Engineer: The target is a bacterial DUF2508 family protein, with this sequence: MIFSGKKRNPPKREEFLKNALKETQKSFENAYKGLENVDDPDLIDLFIYEINAANLRYKVLLRDIKNSETGKT

The starting binder is a nanobody: QVQLVESGGGVVQAGGSLRLSCAASGSISSIIFMAWYRQAPGNVRRLVAAINAGGIRINYEDSVRGRFTISRDNAENTVSLQMNSLKPEDTAIYYCNVIQRDRRRGIVIGSWGQGTQVTVSS

The two are predicted to dock like this:
């Protein structure tokens, strides 16, 4: 089979950052689904706080991704 | 990035009414949830009322149920809070909160307005 000897590159920092971004995106989806399905004001408030936390995490990840692409000194 | 402008605050006598409005502008894609919060002096910001994208799921804090009505105008991207039978305990800064889904980025964005003061005097 033509592909059997093909070597794969080891994981890179860029792949780690992409996977972290995917996990943050899952957090957004979970909070959004929670917000759609609850009628309890305390749970609504909880999910809004969780969205705020995920926004901060996303902002940090984007900054880290951008710095790794530009080779910041 | 969405920008939120609250209006309609002011000073009113107990028993009176006010209507708050929050207009969303700028990057207003996919607003899925809108809410009003309030912060009384010396207290944390607390949820007052919330409404989902479809306008069907509406939630109120117990102390305002029956007196306040949240509504939204999807055509104008505006959320409003009709406040009737106002009490001195309703005195607070009222904040608009908007939740957007950006499907392209796979994120959910929460935005806050600057706040509008409501003062209820006896």
């Amino acid at each position: 089979m033509i592909f059997s000897g093909k070597k794969r590159n080891p994981p890179k920092r860029e792949e780690f950052l992409k996977n972290a971004l995917k996990e943050t995106q899952k957090s957004f989806e979970n909070a959004y689904k929670g917000l759609e399905n609850v009628d309890d004001p305390d749970l609504i408030d909880l999910f809004i706080y969780e969205i705020n936390a995920a926004n901060l995490r996303y902002k940090v990840l984007l900054r880290d991704i951008k710095n790794s692409e530009t080779g910041k000194t | 990035q969405v920008q939120l402008v609250e209006s309609g605050g002011g000073v009113v006598q107990a028993g009176g009414s006010l209507r708050l409005s929050c207009a969303a502008s700028g990057s207003i894609s996919s607003i899925i949830f809108m809410a009003w919060y309030r912060q009384a002096p010396g207290n944390v910001r607390r949820l007052v009322a919330a409404i989902n994208a479809g306008g069907i799921r509406i939630n109120y804090e117990d102390s305002v149920r029956g007196r306040f009505t949240i509504s939204r105008d999807n055509a104008e991207n505006t959320v409003s809070l009709q406040m009737n039978s106002l009490k001195p305990e309703d005195t607070a800064i009222y904040y608009c909160n908007v939740i957007q889904r950006d499907r392209r980025r796979g994120i959910v964005i929460g935005s806050w307005g600057q706040g509008t003061q409501v003062t209820v005097s006896s």

How does it sit?

Analyst: It lies against a mostly helical surface. Its CDR3 meets target Phe28, Tyr32 and Ile51, CDR1 and the framework cover target Ile44 and Ile48, and CDR2 reaches the target loop at Val38 and Asp39. Numbering is sequential along each chain, not an antibody scheme. All structures and binding outcomes here are computed, not measured.

Engineer: What does the binder mutation Arg57His do?

Analyst: Arg57, in CDR2, forms a salt bridge with target Asp39 and hydrogen bonds to the backbone of Glu36, Asn37 and Val38. The variant is predicted to bind more weakly and is dropped. It has no reliable pose, but histidine, shorter and mostly neutral, probably cannot reproduce that network.

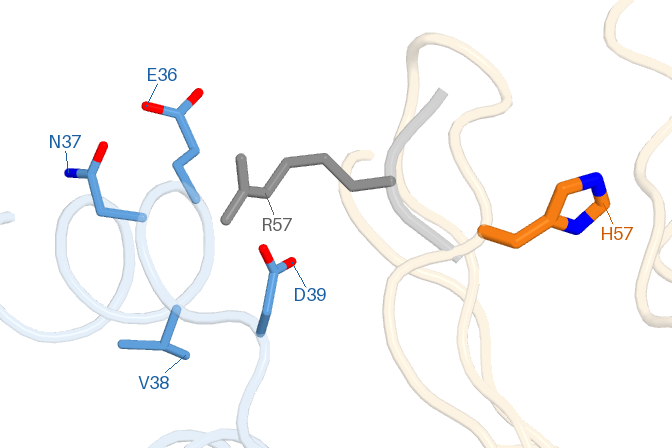
Arg57His laid onto the earlier pose near target Glu36, Asn37, Val38 and Asp39, with the old side chain gray, the new one orange and target residues blue. Only one of the repeated predictions is pictured each time, with dashes for its possible hydrogen bonds; only those that persist from model to model count as bonds in the text.

Engineer: And Ile32Val + Ile107Pro?

Analyst: Ile32 in CDR1 rests on target Tyr32, and Ile107 in CDR3 on target Phe28 and Tyr58. Predicted binding is essentially unchanged, so the start remains the incumbent. Both replacements keep those partners, suggesting that smaller nonpolar side chains suffice.

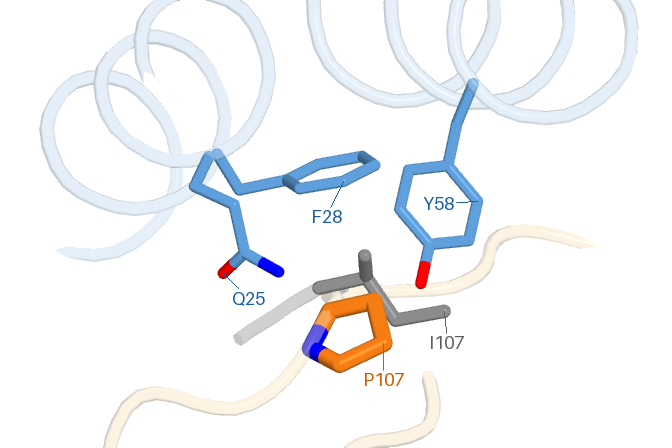
Ile107Pro beside target Gln25, Phe28 and Tyr58.

Engineer: What about Asn97Asp?

Analyst: Asn97, at the base of CDR3, only grazes target Ile48. The variant is predicted to bind about as well and is not kept. Aspartate brushes target Ile48 and Asn52, probably too lightly to matter.

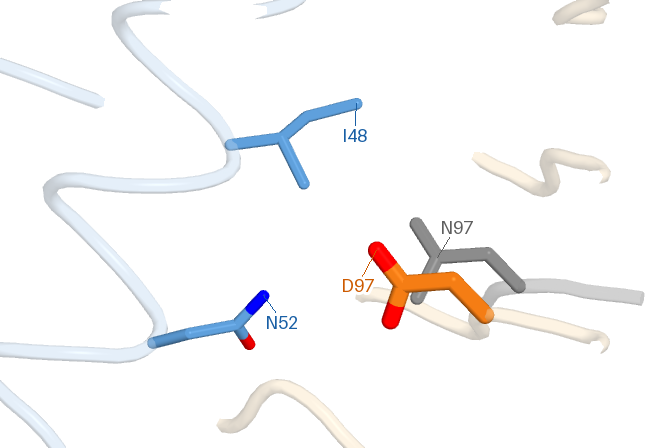
Asn97Asp near target Ile48 and Asn52.

Engineer: How does Arg101Tyr fare?

Analyst: Arg101 in CDR3 pairs with target Glu29 in a salt bridge and leans on Tyr32. The mutation is predicted to weaken binding, so arginine stays. No dependable pose emerges, though losing the charge opposite the glutamate is a plausible cause.

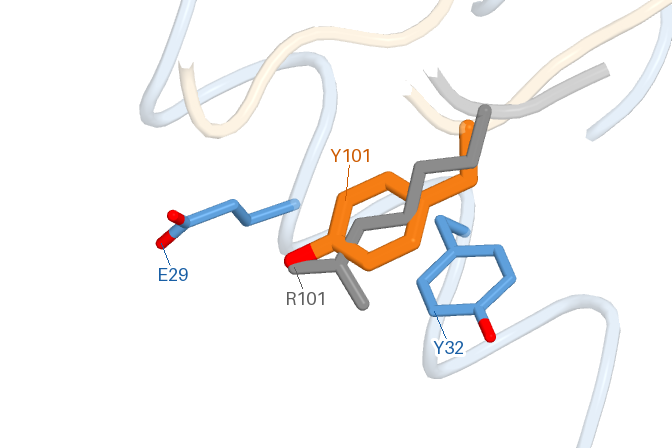
Arg101Tyr with target Glu29 and Tyr32.

Engineer: What happens with Gly110Ala?

Analyst: Gly110 in CDR3 skims target Ile51 and Asn55. Predicted binding stays about level, and the incumbent stands. Alanine scarcely reaches target Ile51 and Asn52, so a methyl group seems to add little.

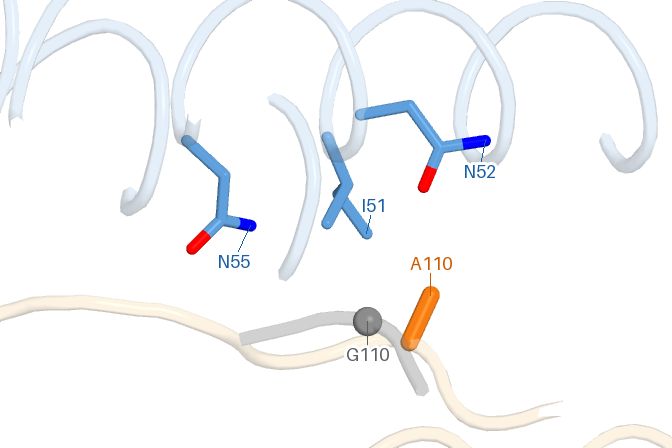
Gly110Ala near target Ile51, Asn52 and Asn55.

Engineer: And Val108Leu, in the same loop?

Analyst: Val108 sits against target Phe28 and Ile51, and its backbone hydrogen bonds to Asn55. The variant is predicted to bind more tightly and becomes the incumbent. Leucine keeps those contacts and adds target Tyr32, so its extra length probably fills this hydrophobic patch more completely.

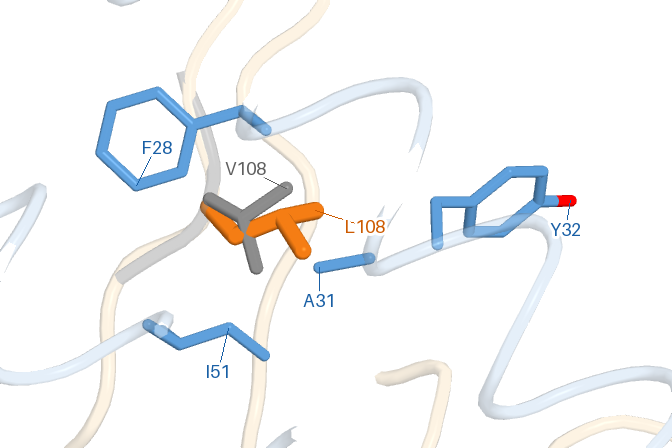
Val108Leu among target Phe28, Ala31, Tyr32 and Ile51.

Engineer: The next step is Phe33Leu + Arg57Lys + Gly110Leu. What follows?

Analyst: Phe33 in CDR1 covers target Leu35, Ile44 and Ile48. Arg57 holds target Asp39 and the Glu36 backbone, while Gly110 grazes target Asn55. The combination is a better predicted binder, and all three mutations carry forward. Leu110 now lies against target Ile51 and Asn52, Lys57 bonds to the backbone of target Leu35 and Val38 without the salt bridge, and Leu33 makes only light contact. The new packing at 110 may outweigh the losses, but no mutation is isolated.

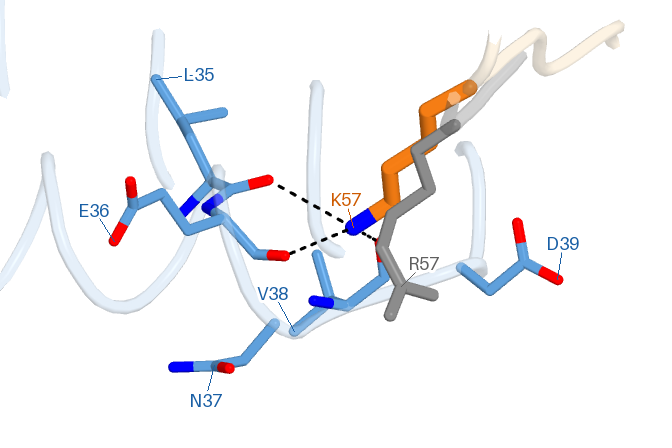
Arg57Lys beside the target stretch from Leu35 to Asp39.

Engineer: What of Asn97Leu + Ile99Trp?

Analyst: Asn97 brushes target Ile48, and Ile99 in CDR3 nestles against target Ile48 and Ile51. Predicted binding is greatly reduced, and the pair is discarded. The pose is uncertain. Tryptophan may be too bulky for that spot, though the leucine could contribute.

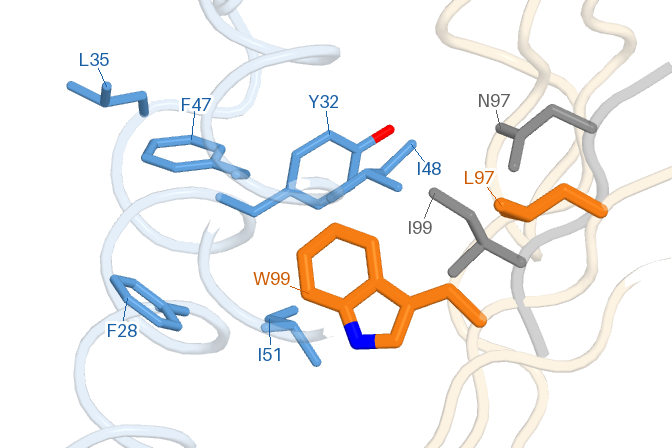
Asn97Leu + Ile99Trp with target residues including Leu35, Ile48 and Ile51.

Engineer: And Ile107Asp + Leu108Tyr + Leu110Phe?

Analyst: Ile107 contacts target Phe28 and Tyr58, Leu108 target Phe28, Tyr32 and Ile51, and Leu110 target Ile51 and Asn52. This variant is predicted to bind far more weakly, so the incumbent holds. It cannot be placed with confidence, but a charge and two large rings plausibly disrupt a closely fitted nonpolar surface.

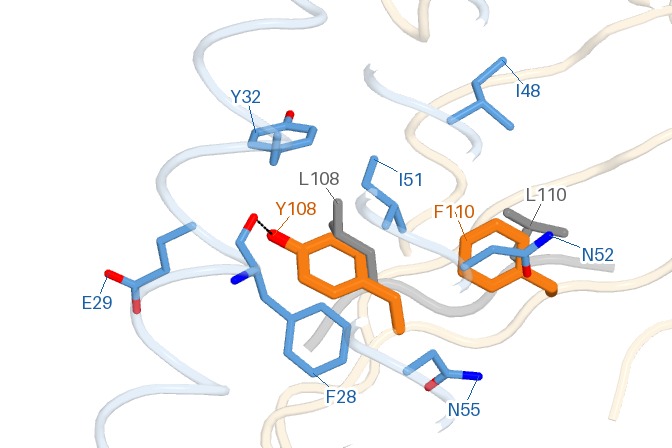
Leu108Tyr + Leu110Phe near target Phe28, Tyr32, Ile51 and Asn52.

Engineer: What does Lys57His + Asn59Lys do in CDR2?

Analyst: Lys57 bonds to the backbone of target Leu35 and Val38. Asn59 bonds to the target's Asp39 backbone and touches Ile44. The result is a much poorer predicted binder and is set aside. The pose shifts, with His57 on target Pro41 and Lys59 in a salt bridge with target Asp45, while CDR3 loses hydrogen bonds to target Tyr32 and Asn55. The new charge pair may pull the binder out of register.

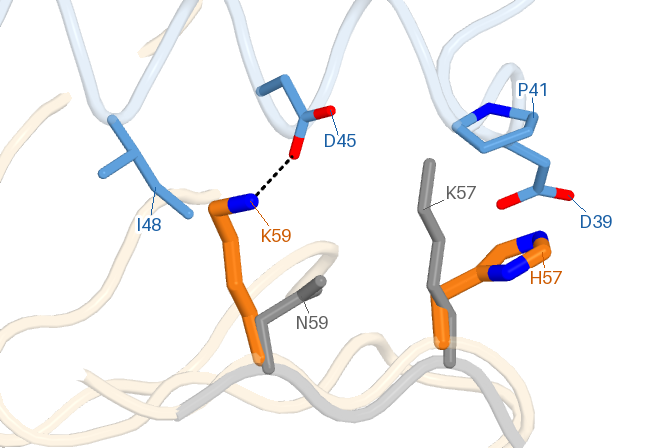
Lys57His + Asn59Lys, with the old binder laid onto the new pose, near target Asp39, Pro41, Asp45 and Ile48.

Engineer: How about Ile32Tyr + Leu110Val?

Analyst: Ile32 touches target Tyr32, and Leu110 touches target Ile51 and Asn52. The pair is predicted to weaken binding sharply and is not adopted. Yet valine keeps the same partners, and the new tyrosine adds target Leu35 and Glu36, including a hydrogen bond to the latter's backbone. The contacts do not explain this loss.

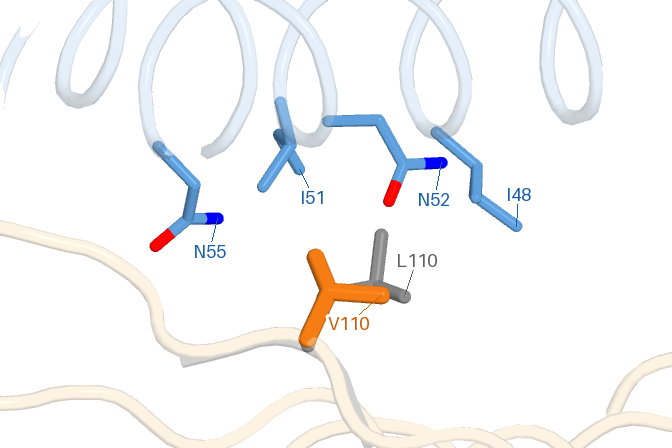
Leu110Val beside target Ile48, Ile51, Asn52 and Asn55.

Engineer: And Leu33Ile + Arg101Lys + Ile107Met?

Analyst: Leu33 skims target Leu35 and Ile48, and Ile107 rests on target Phe28 and Tyr58. Arg101 pairs with target Glu29 and, in this incumbent, also hydrogen bonds to Tyr32. Predicted binding is steeply reduced, so none is kept. There is no trustworthy pose. Lysine retains the charge but lacks arginine's flat, hydrogen-bonding head, which may matter, although either other mutation could be responsible.

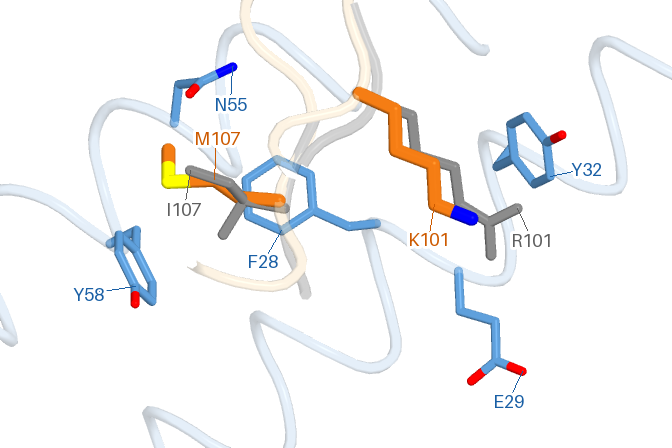
Arg101Lys + Ile107Met with target Phe28, Glu29, Tyr32 and Tyr58.

Engineer: What comes of Ala50His + Asn59Gly?

Analyst: Ala50 in CDR2 hardly reaches target Ile44, while Asn59 touches it and bonds to the target's Asp39 backbone. This step is predicted to strengthen binding and gives the new incumbent. His50 takes over that hydrogen bond and fits against target Asp39, Pro41 and Ile44. Elsewhere, Leu33 gains target Ile44 and Leu108 gains target Ala31, though hydrogen bonds to target Val38 and Tyr49 go. Glycine may make room for the ring, but neither mutation appears alone.

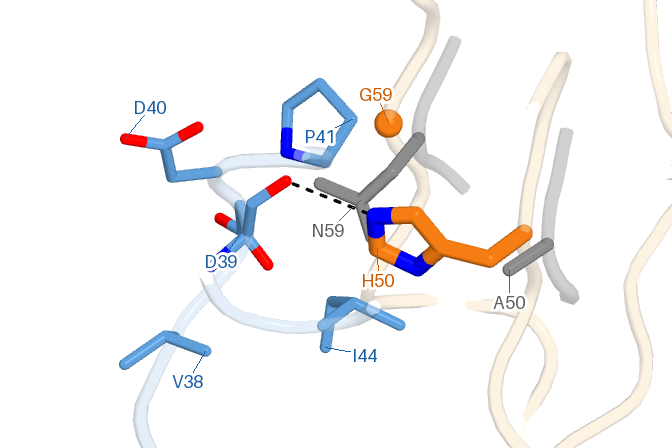
Ala50His + Asn59Gly near target Asp39, Pro41 and Ile44.

Engineer: What about Leu108Asp?

Analyst: Leu108 now sits among target Phe28, Ala31, Tyr32 and Ile51. The variant is predicted to bind much more weakly, so leucine stays. Aspartate keeps the backbone bond to target Asn55 but loses Ala31 and Tyr32, and binder Arg101 loses its hydrogen bond to that tyrosine. Burying a charge among nonpolar groups is probably costly.

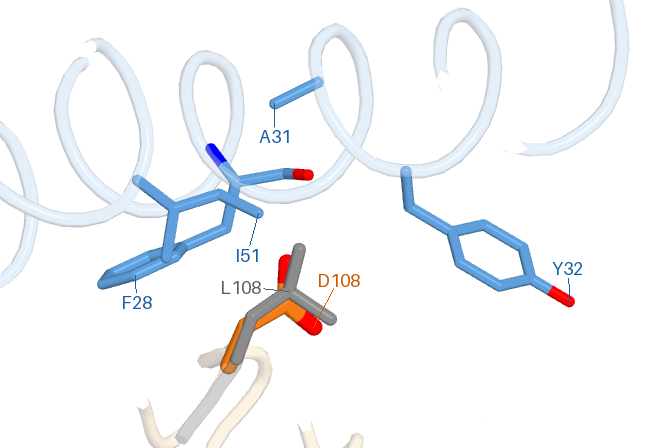
Leu108Asp among target Phe28, Ala31, Tyr32 and Ile51.

Engineer: And Arg101Asn + Leu110Gln?

Analyst: Arg101 engages target Glu29 and Tyr32, and Leu110 now lies on target Ile48 and Ile51. This is a poorer predicted binder, and the incumbent remains. Asn101 still touches target Tyr32 but forms no salt bridge, and Gln110 trades nonpolar packing for a hydrogen bond to target Asn52. Either loss could account for the drop.

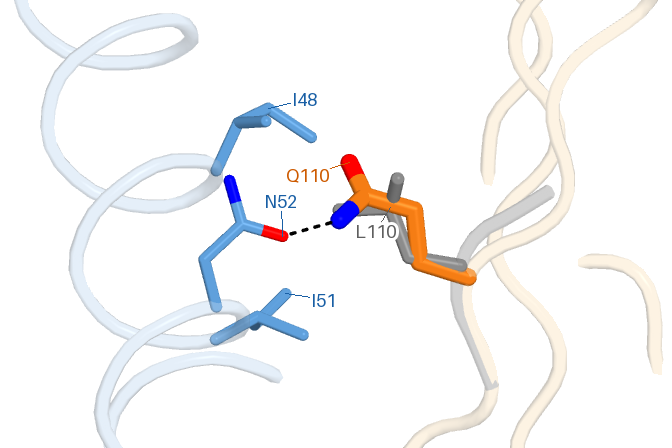
Leu110Gln beside target Ile48, Ile51 and Asn52.

Engineer: How does Ile56Thr compare?

Analyst: Ile56 in CDR2 has no consistent contact with the target. Predicted binding is about the same, and the mutation is left out. Threonine finds no lasting partner either, which is the likely reason.

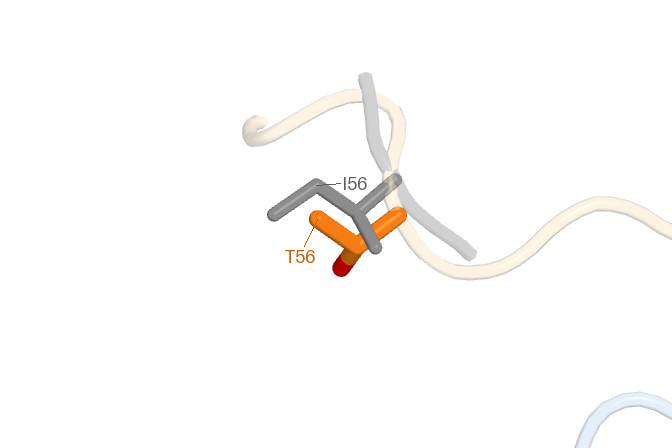
Ile56Thr, with no target residue close enough to draw.

Engineer: What does Leu108Phe do?

Analyst: Leu108 occupies the patch formed by target Phe28, Ala31, Tyr32 and Ile51. The mutation is predicted to weaken binding greatly and is rejected. Phenylalanine keeps most of those partners but loses target Ala31, and binder Arg101 loses its hold on target Tyr32. The ring probably crowds the site, suggesting that shape matters as well as hydrophobicity.

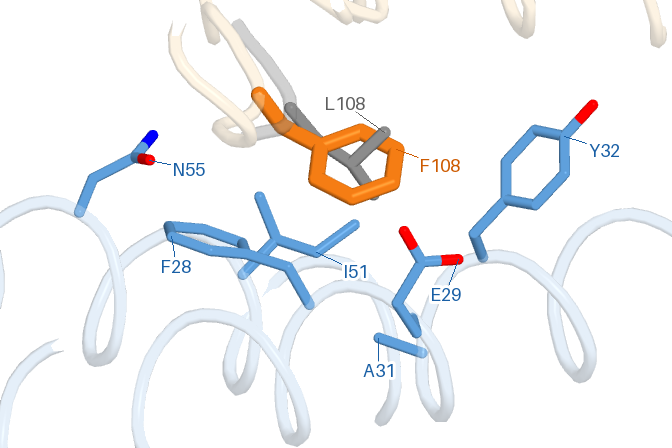
Leu108Phe with target residues including Phe28, Ala31, Tyr32 and Ile51.

Engineer: And Ile32Ser + Asn97Tyr + Arg105Ser?

Analyst: Ile32 leans on target Tyr32, Asn97 grazes target Ile48, and the backbone of Arg105 in CDR3 bonds to target Gln25. Predicted binding is roughly unchanged, so the incumbent stays. Ser32 adds a hydrogen bond to target Glu36, as do binder Asn52 and Ala53, and Tyr97 settles on target Ile48. However, the Gln25 bond disappears, and framework Tyr37 and Leu47 lose packing against target Asp45. Gains and losses may cancel.

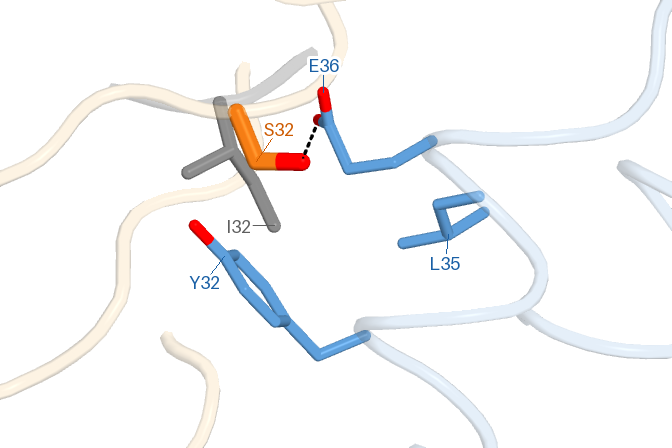
Ile32Ser near target Tyr32, Leu35 and Glu36.

Engineer: What about Ser30Gly?

Analyst: Ser30 in CDR1 makes no persistent target contact. The variant is predicted to bind about as tightly and is not carried forward. Glycine also stays clear of the target, and a new bond from binder Lys57 to the target's Glu36 backbone apparently adds little.

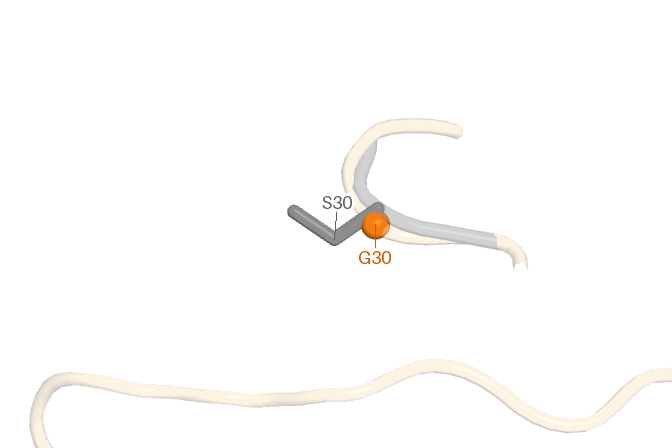
Ser30Gly, with no target residue near enough to show.

Engineer: Which design is best overall?

Analyst: The incumbent, carrying Phe33Leu + Ala50His + Arg57Lys + Asn59Gly + Val108Leu + Gly110Leu. It is predicted to bind far more tightly than the start, with moderate confidence in the modelled interface. Its sequence is: QVQLVESGGGVVQAGGSLRLSCAASGSISSIILMAWYRQAPGNVRRLVAHINAGGIKIGYEDSVRGRFTISRDNAENTVSLQMNSLKPEDTAIYYCNVIQRDRRRGILILSWGQGTQVTVSS

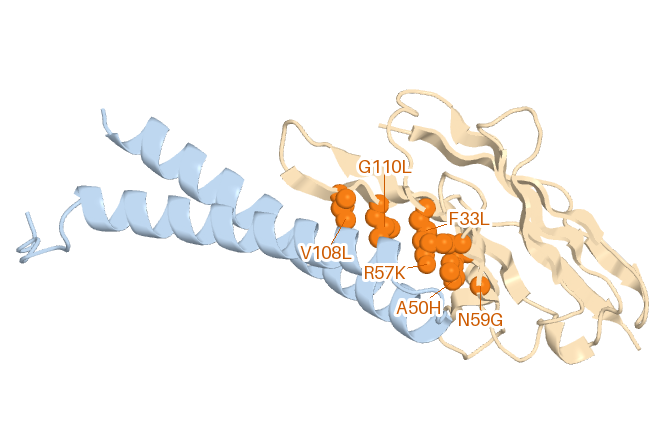
The whole final complex, with the target pale blue, the binder pale orange and side chains that differ from the start as orange spheres.

Engineer: So what does this target want from a binder?

Analyst: The predictions favor aliphatic CDR3 side chains at binder positions 99, 107, 108 and 110, covering target Phe28, Tyr32, Ile48 and Ile51. The clearest case is 108, where leucine beats valine and far outdoes aspartate or phenylalanine. Beside that patch, they favor Arg101 facing target Glu29 and Tyr32, since every variant replacing it fares worse.

Around the target's Asp39 loop, they favor a long, positive side chain at binder 57, and His50 together with Gly59. Support for that pair, as for Leu33, Lys57 and Leu110, comes only from combined mutations. Framework Tyr37 and Leu47 complete the interface around target Asp45, though neither is varied. Binder positions 30 and 56 tolerate the substitutions tried.

The predictions argue against histidine at 57, a negative charge or aromatic ring at 108 and, less certainly, extra bulk at 99. They also caution against valuing a new salt bridge or hydrogen bond when it comes at the expense of the existing pose or nonpolar packing.